User: The target is a Peptidase S24/S26A/S26B/S26C domain-containing protein from unclassified Eubacteriales, possibly just one domain of it: MEKKQIPLAELWPLMKEQIELGKTVVFSPKGTSMLPLIRQNVDKVVLKKAPNKLKKYDLPLYLRKNGQFVLHRVVGIEKSGYVMCGDNQFEREHGIKNEQILALACGVYRENEYLSFDDKKYVNYCKKQVLKKRFYGVYIRIVRFASKIKHKITDKEK

The starting design is a 72-residue minibinder: DEYIEELREILELYNEAANIIIELAKAGKTGWSFNMYGFELVVNFDDGSSIIVKSPEALRELLRELREEMRR

Predicted complex (target, then binder):
Amino acid sequence: MEKKQIPLAELWPLMKEQIELGKTVVFSPKGTSMLPLIRQNVDKVVLKKAPNKLKKYDLPLYLRKNGQFVLHRVVGIEKSGYVMCGDNQFEREHGIKNEQILALACGVYRENEYLSFDDKKYVNYCKKQVLKKRFYGVYIRIVRFASKIKHKITDKEK
Amino acid sequence: DEYIEELREILELYNEAANIIIELAKAGKTGWSFNMYGFELVVNFDDGSSIIVKSPEALRELLRELREEMRR
Repeated sequence: MEKKQIPLAELWPLMKEQIELGKTVVFSPKGTSMLPLIRQNVDKVVLKKAPNKLKKYDLPLYLRKNGQFVLHRVVGIEKSGYVMCGDNQFEREHGIKNEQILALACGVYRENEYLSFDDKKYVNYCKKQVLKKRFYGVYIRIVRFASKIKHKITDKEK
Repeated sequence: DEYIEELREILELYNEAANIIIELAKAGKTGWSFNMYGFELVVNFDDGSSIIVKSPEALRELLRELREEMRR
């Protein structure tokens, strides 16, 4: 059944009220940038009040200067601000300031089960995701190199 | 105004219900699960039955049942 979609910009002020009362809010994020952790339209994310300072691997909801709401992982911290990247992406976003941070994800609800972000399995997932991105870059370079060698061999046999 | 206030009430009730269901799941009480389609909350039960909660009144009834289960 197709449902009326309400933009997050209209919902956020109401969600913020709940968070300021010390409550958590639950929502279903759109997009595939946080796969495999968060499946769009299926999984629910639990948001809480953000701390004054984020840590590496934190998953905040933040507001880009263009007004876009984004849920991506802190992969680094620089003098210019936080460095963000989606779990299903490789492009880094630099210069995200504390003022842009709206909330912090603290868990995911999937198929009658809740994964707390305090769980050691989740912490290990975060480390693995960051490492996986490094290896993907290396892997792509290796694949391109192997393809280059294959073309050289094929050309000589002609 | 009236739209925004209705939206606020629905969001508050939905959010409370979702959080209670999550707390029940943490406590091993998994007879409750849910999906959200727009503002329609679908609650599924272990016996295969389900309800579609479309109104603040229906959400308040659901919350009463969830709060009772929390206390058991």

Where does it sit?

Advisor: Its first helix lies across target Leu14, Val25, Val26, Tyr109 and Tyr114, while the following loop and strand reach target Lys44 and Lys3. All structures and outcomes here come from prediction, not measurement, and real binding may differ. Each mutant is compared with the reference, the best design so far.

User: Would Ser33Gln hurt the binder's grip on the target?

Advisor: No, binding is predicted to hold about steady. Binder Ser33, in a loop, only grazes target Tyr109, so there seems little to lose. The mutant's placement is too uncertain to say what glutamine touches, and the starting design remains the reference.

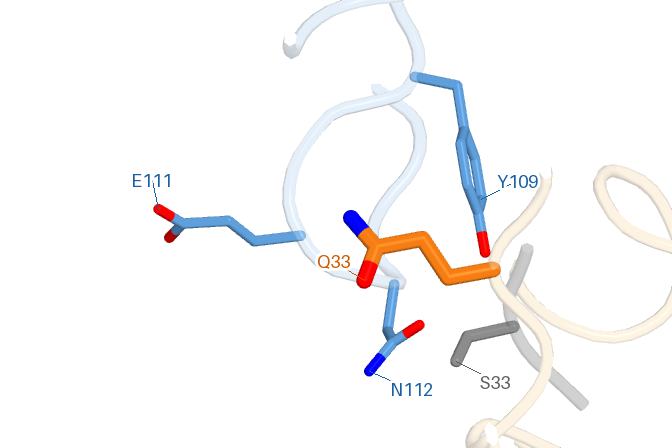
Ser33Gln near target Tyr109, Glu111 and Asn112, with the old side chain gray, the new one orange and target residues blue. Each close-up shows one of several predicted models, with close polar atoms joined by dashes; only those that persist from model to model count as bonds in the text.

User: Would Leu7Gln with Asn15Asp hurt how it sticks?

Advisor: Yes, the pair is predicted to hurt. In the first helix, binder Leu7 rests on target Leu14, and binder Asn15 hydrogen-bonds to the backbone of target Thr24 and Val26. Glutamine is more polar than leucine, and aspartate cannot donate hydrogen bonds as asparagine does. Either could matter, but no reliable pose emerges. Neither swap is kept.

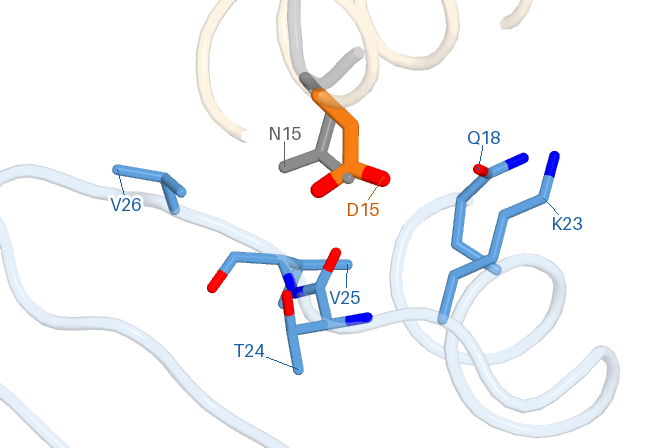
Asn15Asp overlaid on the reference pose, near target Thr24, Val25 and Val26.

User: Is Leu7Met alone a better or worse one to order?

Advisor: Worse; predicted binding drops, so leucine stays. Methionine is also hydrophobic, but unbranched and more flexible. Shape may therefore matter against target Leu14, though the mutant cannot be placed with confidence.

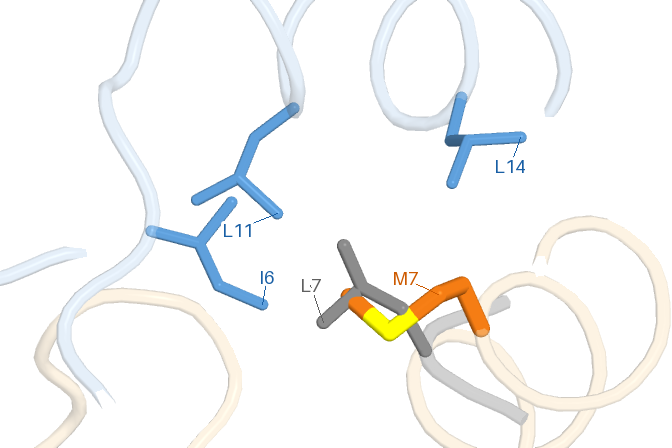
Leu7Met beside target Ile6, Leu11 and Leu14.

User: Would Asn15His with Phe39Tyr loosen the grip?

Advisor: Yes, binding is expected to weaken, and both are dropped. A histidine ring may not reproduce binder Asn15's hydrogen bonds to the target backbone. Binder Phe39, in the loop, only brushes target Ile6, and tyrosine adds a hydroxyl there. The pose is unresolved, and the two effects cannot be separated.

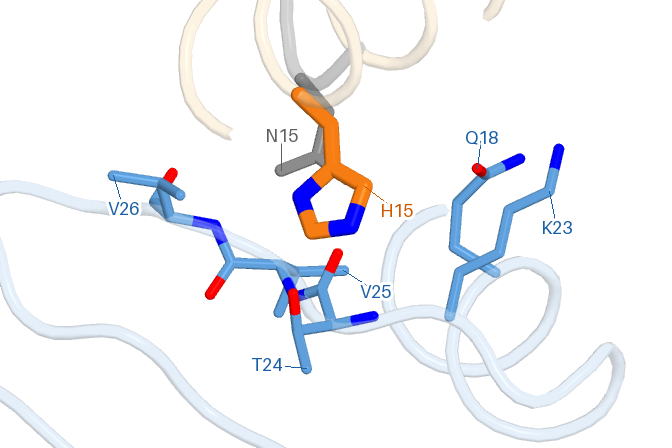
Asn15His overlaid on the reference pose, near target Thr24, Val25 and Val26.

User: Would Leu7Ser with Ile22Gly hurt?

Advisor: Yes, the prediction is worse, so the reference stands. The swaps strip away the side chains that meet target Leu14 and the rings of target Tyr109 and Tyr114. Glycine also tends to destabilize helices. These are plausible causes only, since the mutant has no dependable pose.

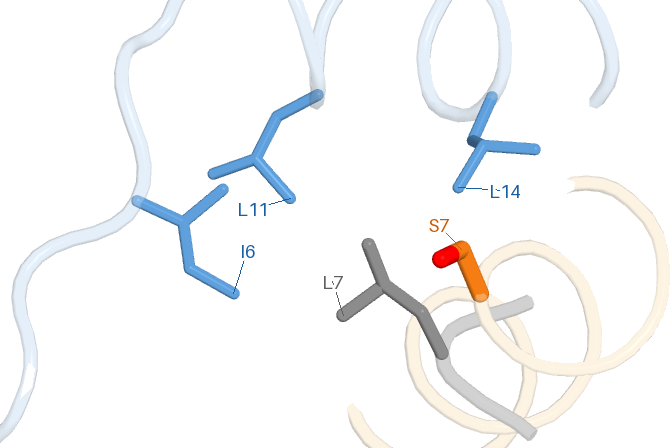
Leu7Ser overlaid on the reference pose, near target Ile6, Leu11 and Leu14.

User: Does Leu11Tyr bind better or worse?

Advisor: Better; predicted binding improves. The binder's leucine, in the first helix, reaches only target Leu14. Tyrosine keeps that contact and also lies against target Leu11 and Met15, so its broad ring probably covers more of this hydrophobic patch. The mutant becomes the reference.

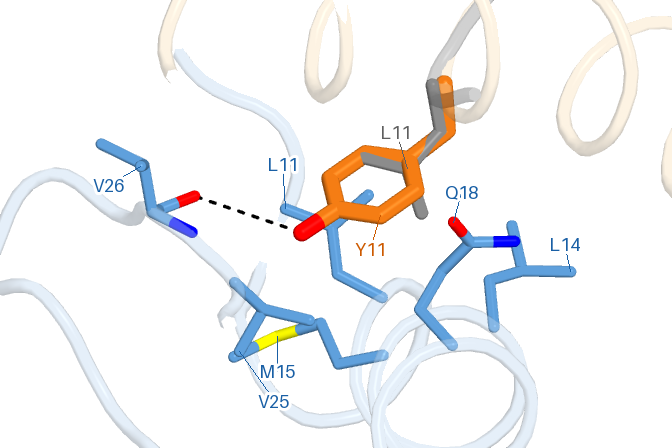
Leu11Tyr among target Leu11, Leu14, Met15 and Gln18.

User: Would Arg8Met weaken that design's grip?

Advisor: Yes, in the prediction it does. Binder Arg8 leans on target Leu14 and forms a salt bridge with target Glu17. Methionine preserves only the nonpolar contact, which suggests the charge is useful. A hydrogen bond from binder Tyr3 to target Glu10 also disappears. Arginine stays.

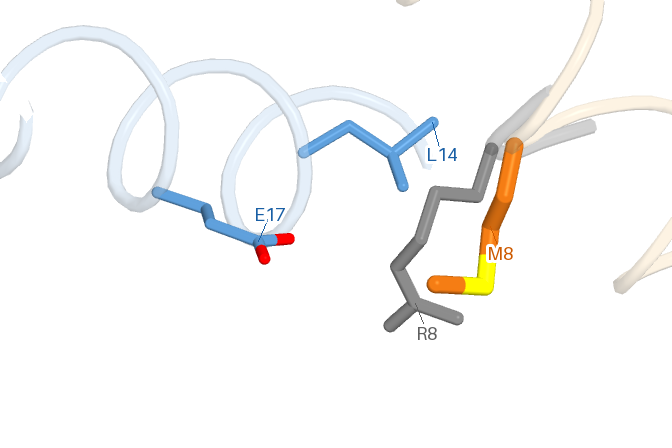
Arg8Met beside target Leu14 and Glu17.

User: Would Ile22Asn with Asn35Asp hurt how it sticks?

Advisor: Yes, it is predicted to hurt badly, and neither is kept. Binder Ile22 nestles against target Tyr109 and Tyr114, where a small polar amide seems a poor substitute. Binder Asn35 hydrogen-bonds to target Lys44, which aspartate could in principle also do. With no trustworthy pose, neither swap can be singled out.

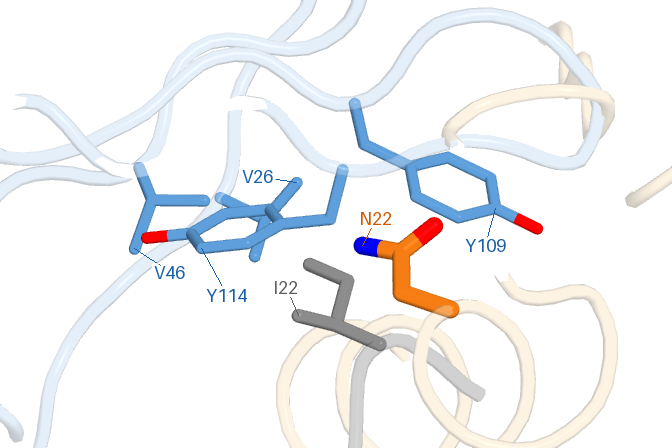
Ile22Asn overlaid on the reference pose, near target Val26, Tyr109 and Tyr114.

User: Would Arg8Phe with Tyr37Val be better or worse to order?

Advisor: Far worse; predicted binding drops sharply. Phenylalanine, like methionine, cannot form a salt bridge with target Glu17. Valine removes the loop ring that lies against target Lys3. Both losses could contribute, but the mutant's position is uncertain. The reference is unchanged.

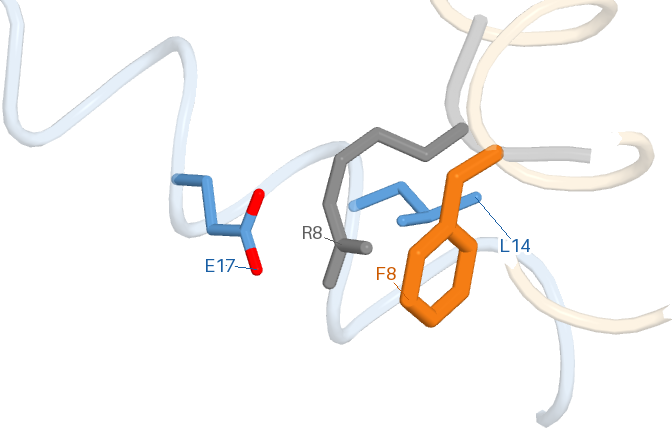
Arg8Phe overlaid on the reference pose, near target Leu14 and Glu17.

User: Would Ser33Gln hurt the grip now that the binder has Tyr11?

Advisor: No, it is predicted to improve it greatly. Serine only skims target Tyr109 and Glu111, whereas the longer glutamine settles against target Asn112. The binder shifts and gives up a backbone hydrogen bond between its Gly38 and target Lys4, so the gain may reflect the whole new arrangement. The same swap makes little difference without Tyr11, showing how much the background can matter. This is the new reference.

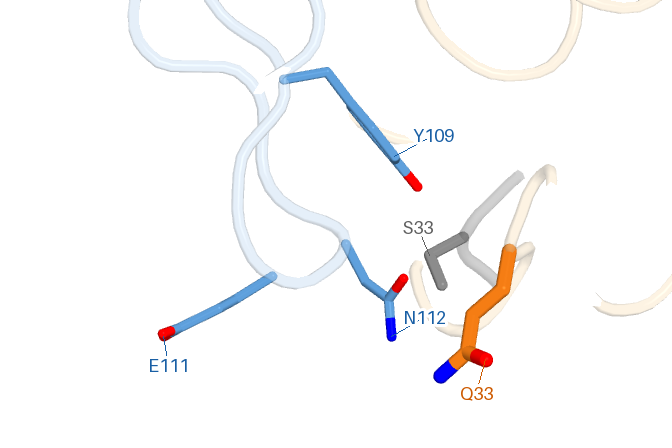
Ser33Gln near target Tyr109, Glu111 and Asn112.

User: Would Trp32Tyr, next door, hurt?

Advisor: Yes, it is expected to hurt. Both residues hydrogen-bond to target Tyr109 through the binder's backbone, so that contact does not explain the drop. The pose moves, and the bond between binder Gly38 and target Lys4 returns. Tryptophan may help shape the loop, and it stays.

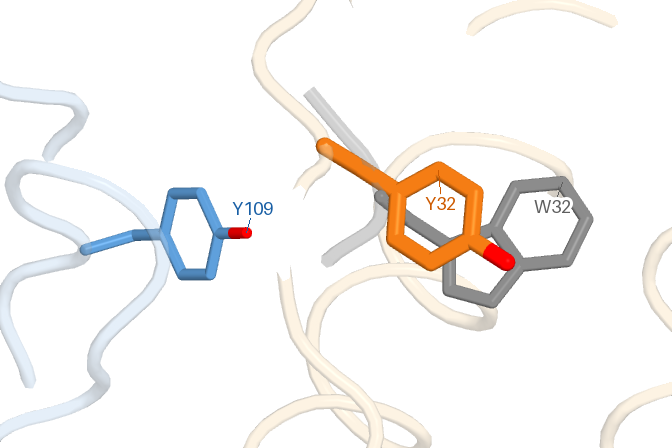
Trp32Tyr beside target Tyr109.

User: Does Asp1Ser with Ile4Met bind better or worse?

Advisor: Better, by prediction. Neither residue at the binder's first position holds a steady contact. Nor does binder Ile4, while Met4 lightly touches target Ile6 and Glu10. Nearby, binder Tyr3 gains a hydrogen bond to the backbone of target Gln5, and binder Leu7 meets target Lys4. Against that, binder Glu6 approaches the like-charged target Glu2, and binder Ala25 leaves target Tyr109. The start of the helix may be seated better, though neither swap can take the credit alone. Both enter the reference.

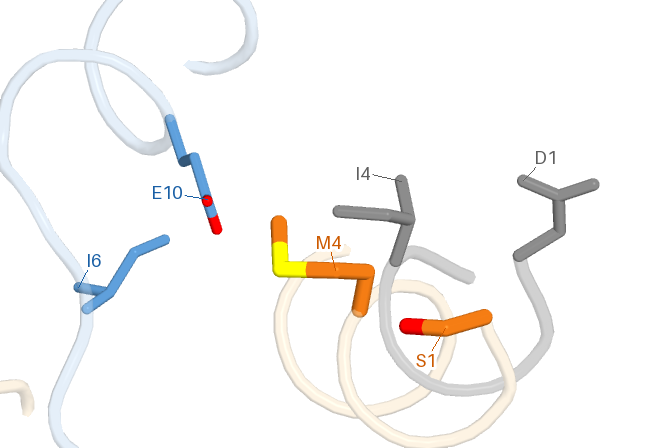
Ile4Met and Asp1Ser, with target Ile6 and Glu10.

User: Would Trp32Tyr weaken the grip on this background?

Advisor: Yes, predicted binding falls again. The backbone bond to target Tyr109 survives, but the binder shifts. Its Tyr3 trades target Gln5 for Glu10, and its Glu6 loses a salt bridge to target Lys4. New contacts with target Val25 and Glu111 apparently do not compensate, so tryptophan remains.

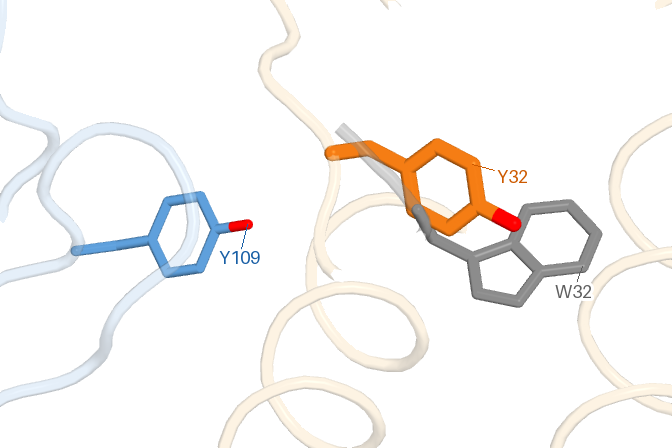
Trp32Tyr next to target Tyr109.

User: Would Asn19His hurt how it sticks?

Advisor: Yes, it is predicted to hurt and is not kept. Binder Asn19, in the first helix, hydrogen-bonds to both the backbone and side chain of target Thr24. Histidine makes only glancing contact, probably because its ring cannot match the amide's geometry. The links to target Gln5 and Lys4 from binder Tyr3 and Glu6 go too.

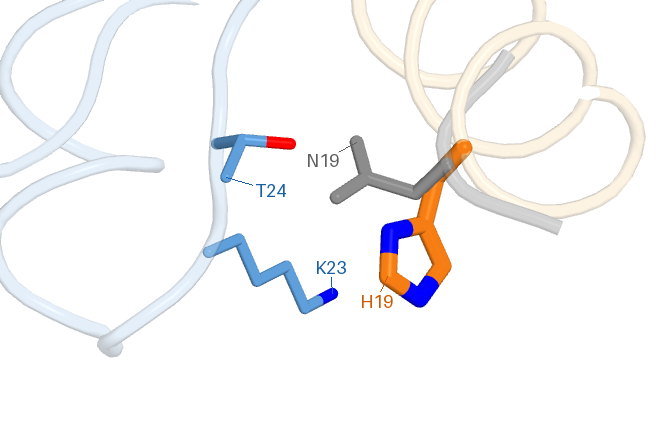
Asn19His near target Lys23 and Thr24.

User: Is Met70Leu better or worse to order?

Advisor: Worse; modelled binding drops, so methionine stays. This position is in the binder's second helix, and neither side chain contacts the target steadily. The pose shifts, gaining contacts with target Val25 and Tyr109 while losing those same Tyr3 and Glu6 links. Nothing local explains the result.

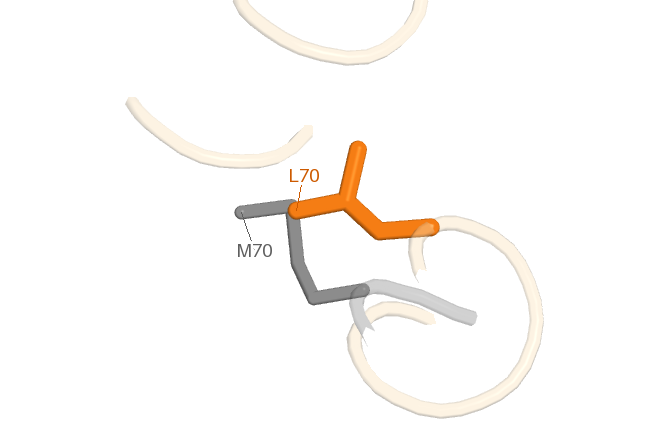
Met70Leu, with no target residue close enough to draw.

User: Would Phe39Met loosen the grip?

Advisor: Yes, binding is expected to weaken, and the swap is dropped. Neither side chain has a lasting target contact, so any role for the ring is probably indirect, perhaps supporting the binder's loop. The pose shifts, and the Tyr3 and Glu6 links vanish again. Because such different swaps share that loss, it says little about any one of them.

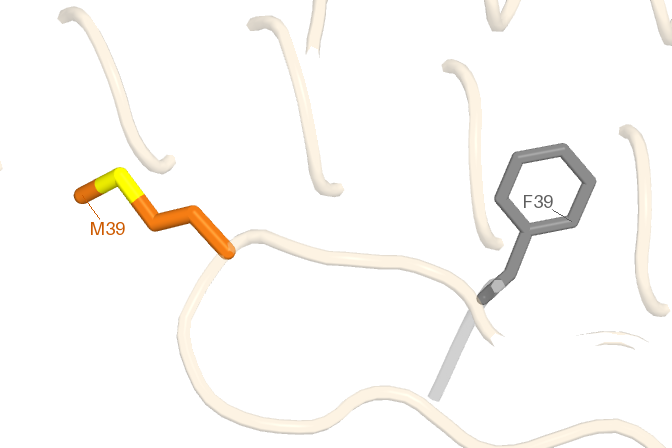
Phe39Met, with the reference binder overlaid on the mutant's pose and no target residue close enough to draw.

User: Would Leu7Tyr hurt?

Advisor: Yes, the predicted loss is large. Binder Leu7 now fits against target Lys4 and Ile6. Tyrosine loses both and merely brushes target Leu14. The binder shifts and sheds the Tyr3 and Glu6 links, despite gaining contacts with target Val25, Lys44 and Tyr109. Together with the methionine result, this suggests the spot suits leucine's compact, branched shape. Leucine stays.

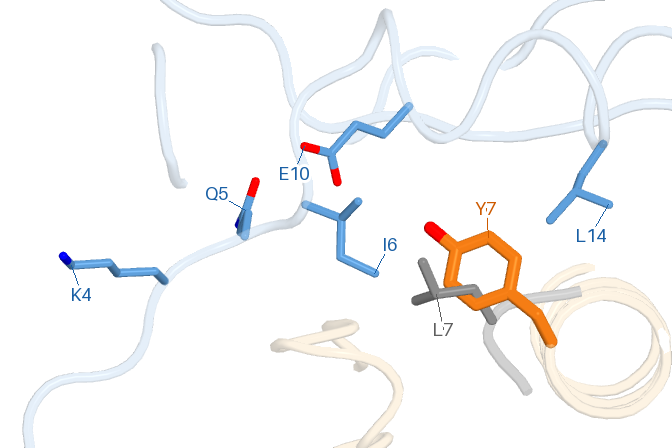
Leu7Tyr near target Lys4, Ile6 and Leu14.

User: Does Val43Ile bind better or worse?

Advisor: Worse; predicted binding drops. Binder Val43, in the first strand, tucks against target Leu8 and Phe27 and makes backbone hydrogen bonds with target Ser28 and Lys30. Isoleucine holds none of these steadily, the pose moves, and the Tyr3 and Glu6 links are lost. One extra carbon may be too much for a snug fit, so valine stays.

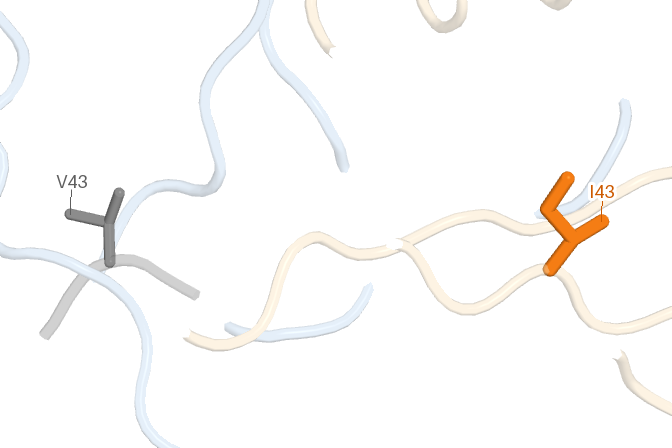
Val43Ile, with the reference binder overlaid on the mutant's pose and no target residue close enough to draw.

User: Which design is best overall?

Advisor: The one carrying Asp1Ser, Ile4Met, Leu11Tyr and Ser33Gln. It is predicted to bind far better than the start, with a confidently modelled interface: SEYMEELREIYELYNEAANIIIELAKAGKTGWQFNMYGFELVVNFDDGSSIIVKSPEALRELLRELREEMRR

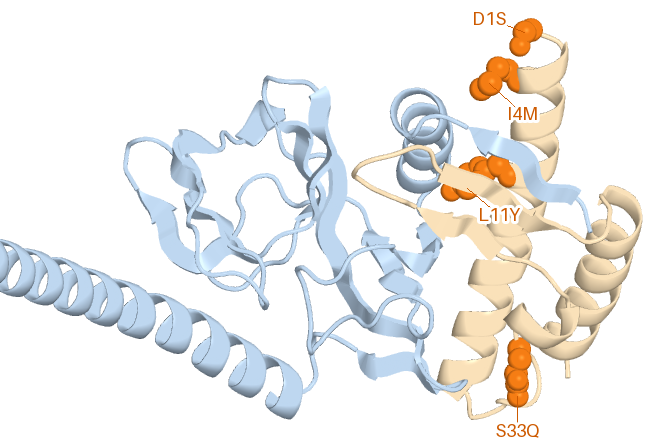
The final complex, with the target pale blue, the binder pale orange and side chains that differ from the start shown as orange spheres.

User: What does this target want from a binder?

Advisor: The predictions favor a helix with well-fitted hydrophobic side chains: leucine at 7 against target Lys4 and Ile6, tyrosine at 11 over target Leu11, Leu14 and Met15, and isoleucine at 22 against target Val26, Tyr109 and Tyr114. They also favor specific polar partners: arginine at 8 for target Glu17, and asparagines at 15 and 19 for target Thr24. The evidence at 15 and 22 comes only from paired swaps.

In the binder's loop, they favor tryptophan at 32 and, with Tyr11 present, glutamine at 33 reaching target Asn112. The binder's strands pair with the target backbone, Leu41 and Val43 around target Ser28, and Ser49, Ile51 and Val53 along target Glu2 to Ile6. Binder Phe45 sits among target Leu8, Phe27, Leu61, Phe69 and Leu71. Of these strand positions and Phe45, only Val43 is tested by a swap.

The predictions argue against adding bulk at 7 or 43, removing the charge at 8, or replacing the amide at 19 with histidine. They also favor keeping binder Phe39 and Met70, where even conservative swaps without steady target contact weaken modelled binding.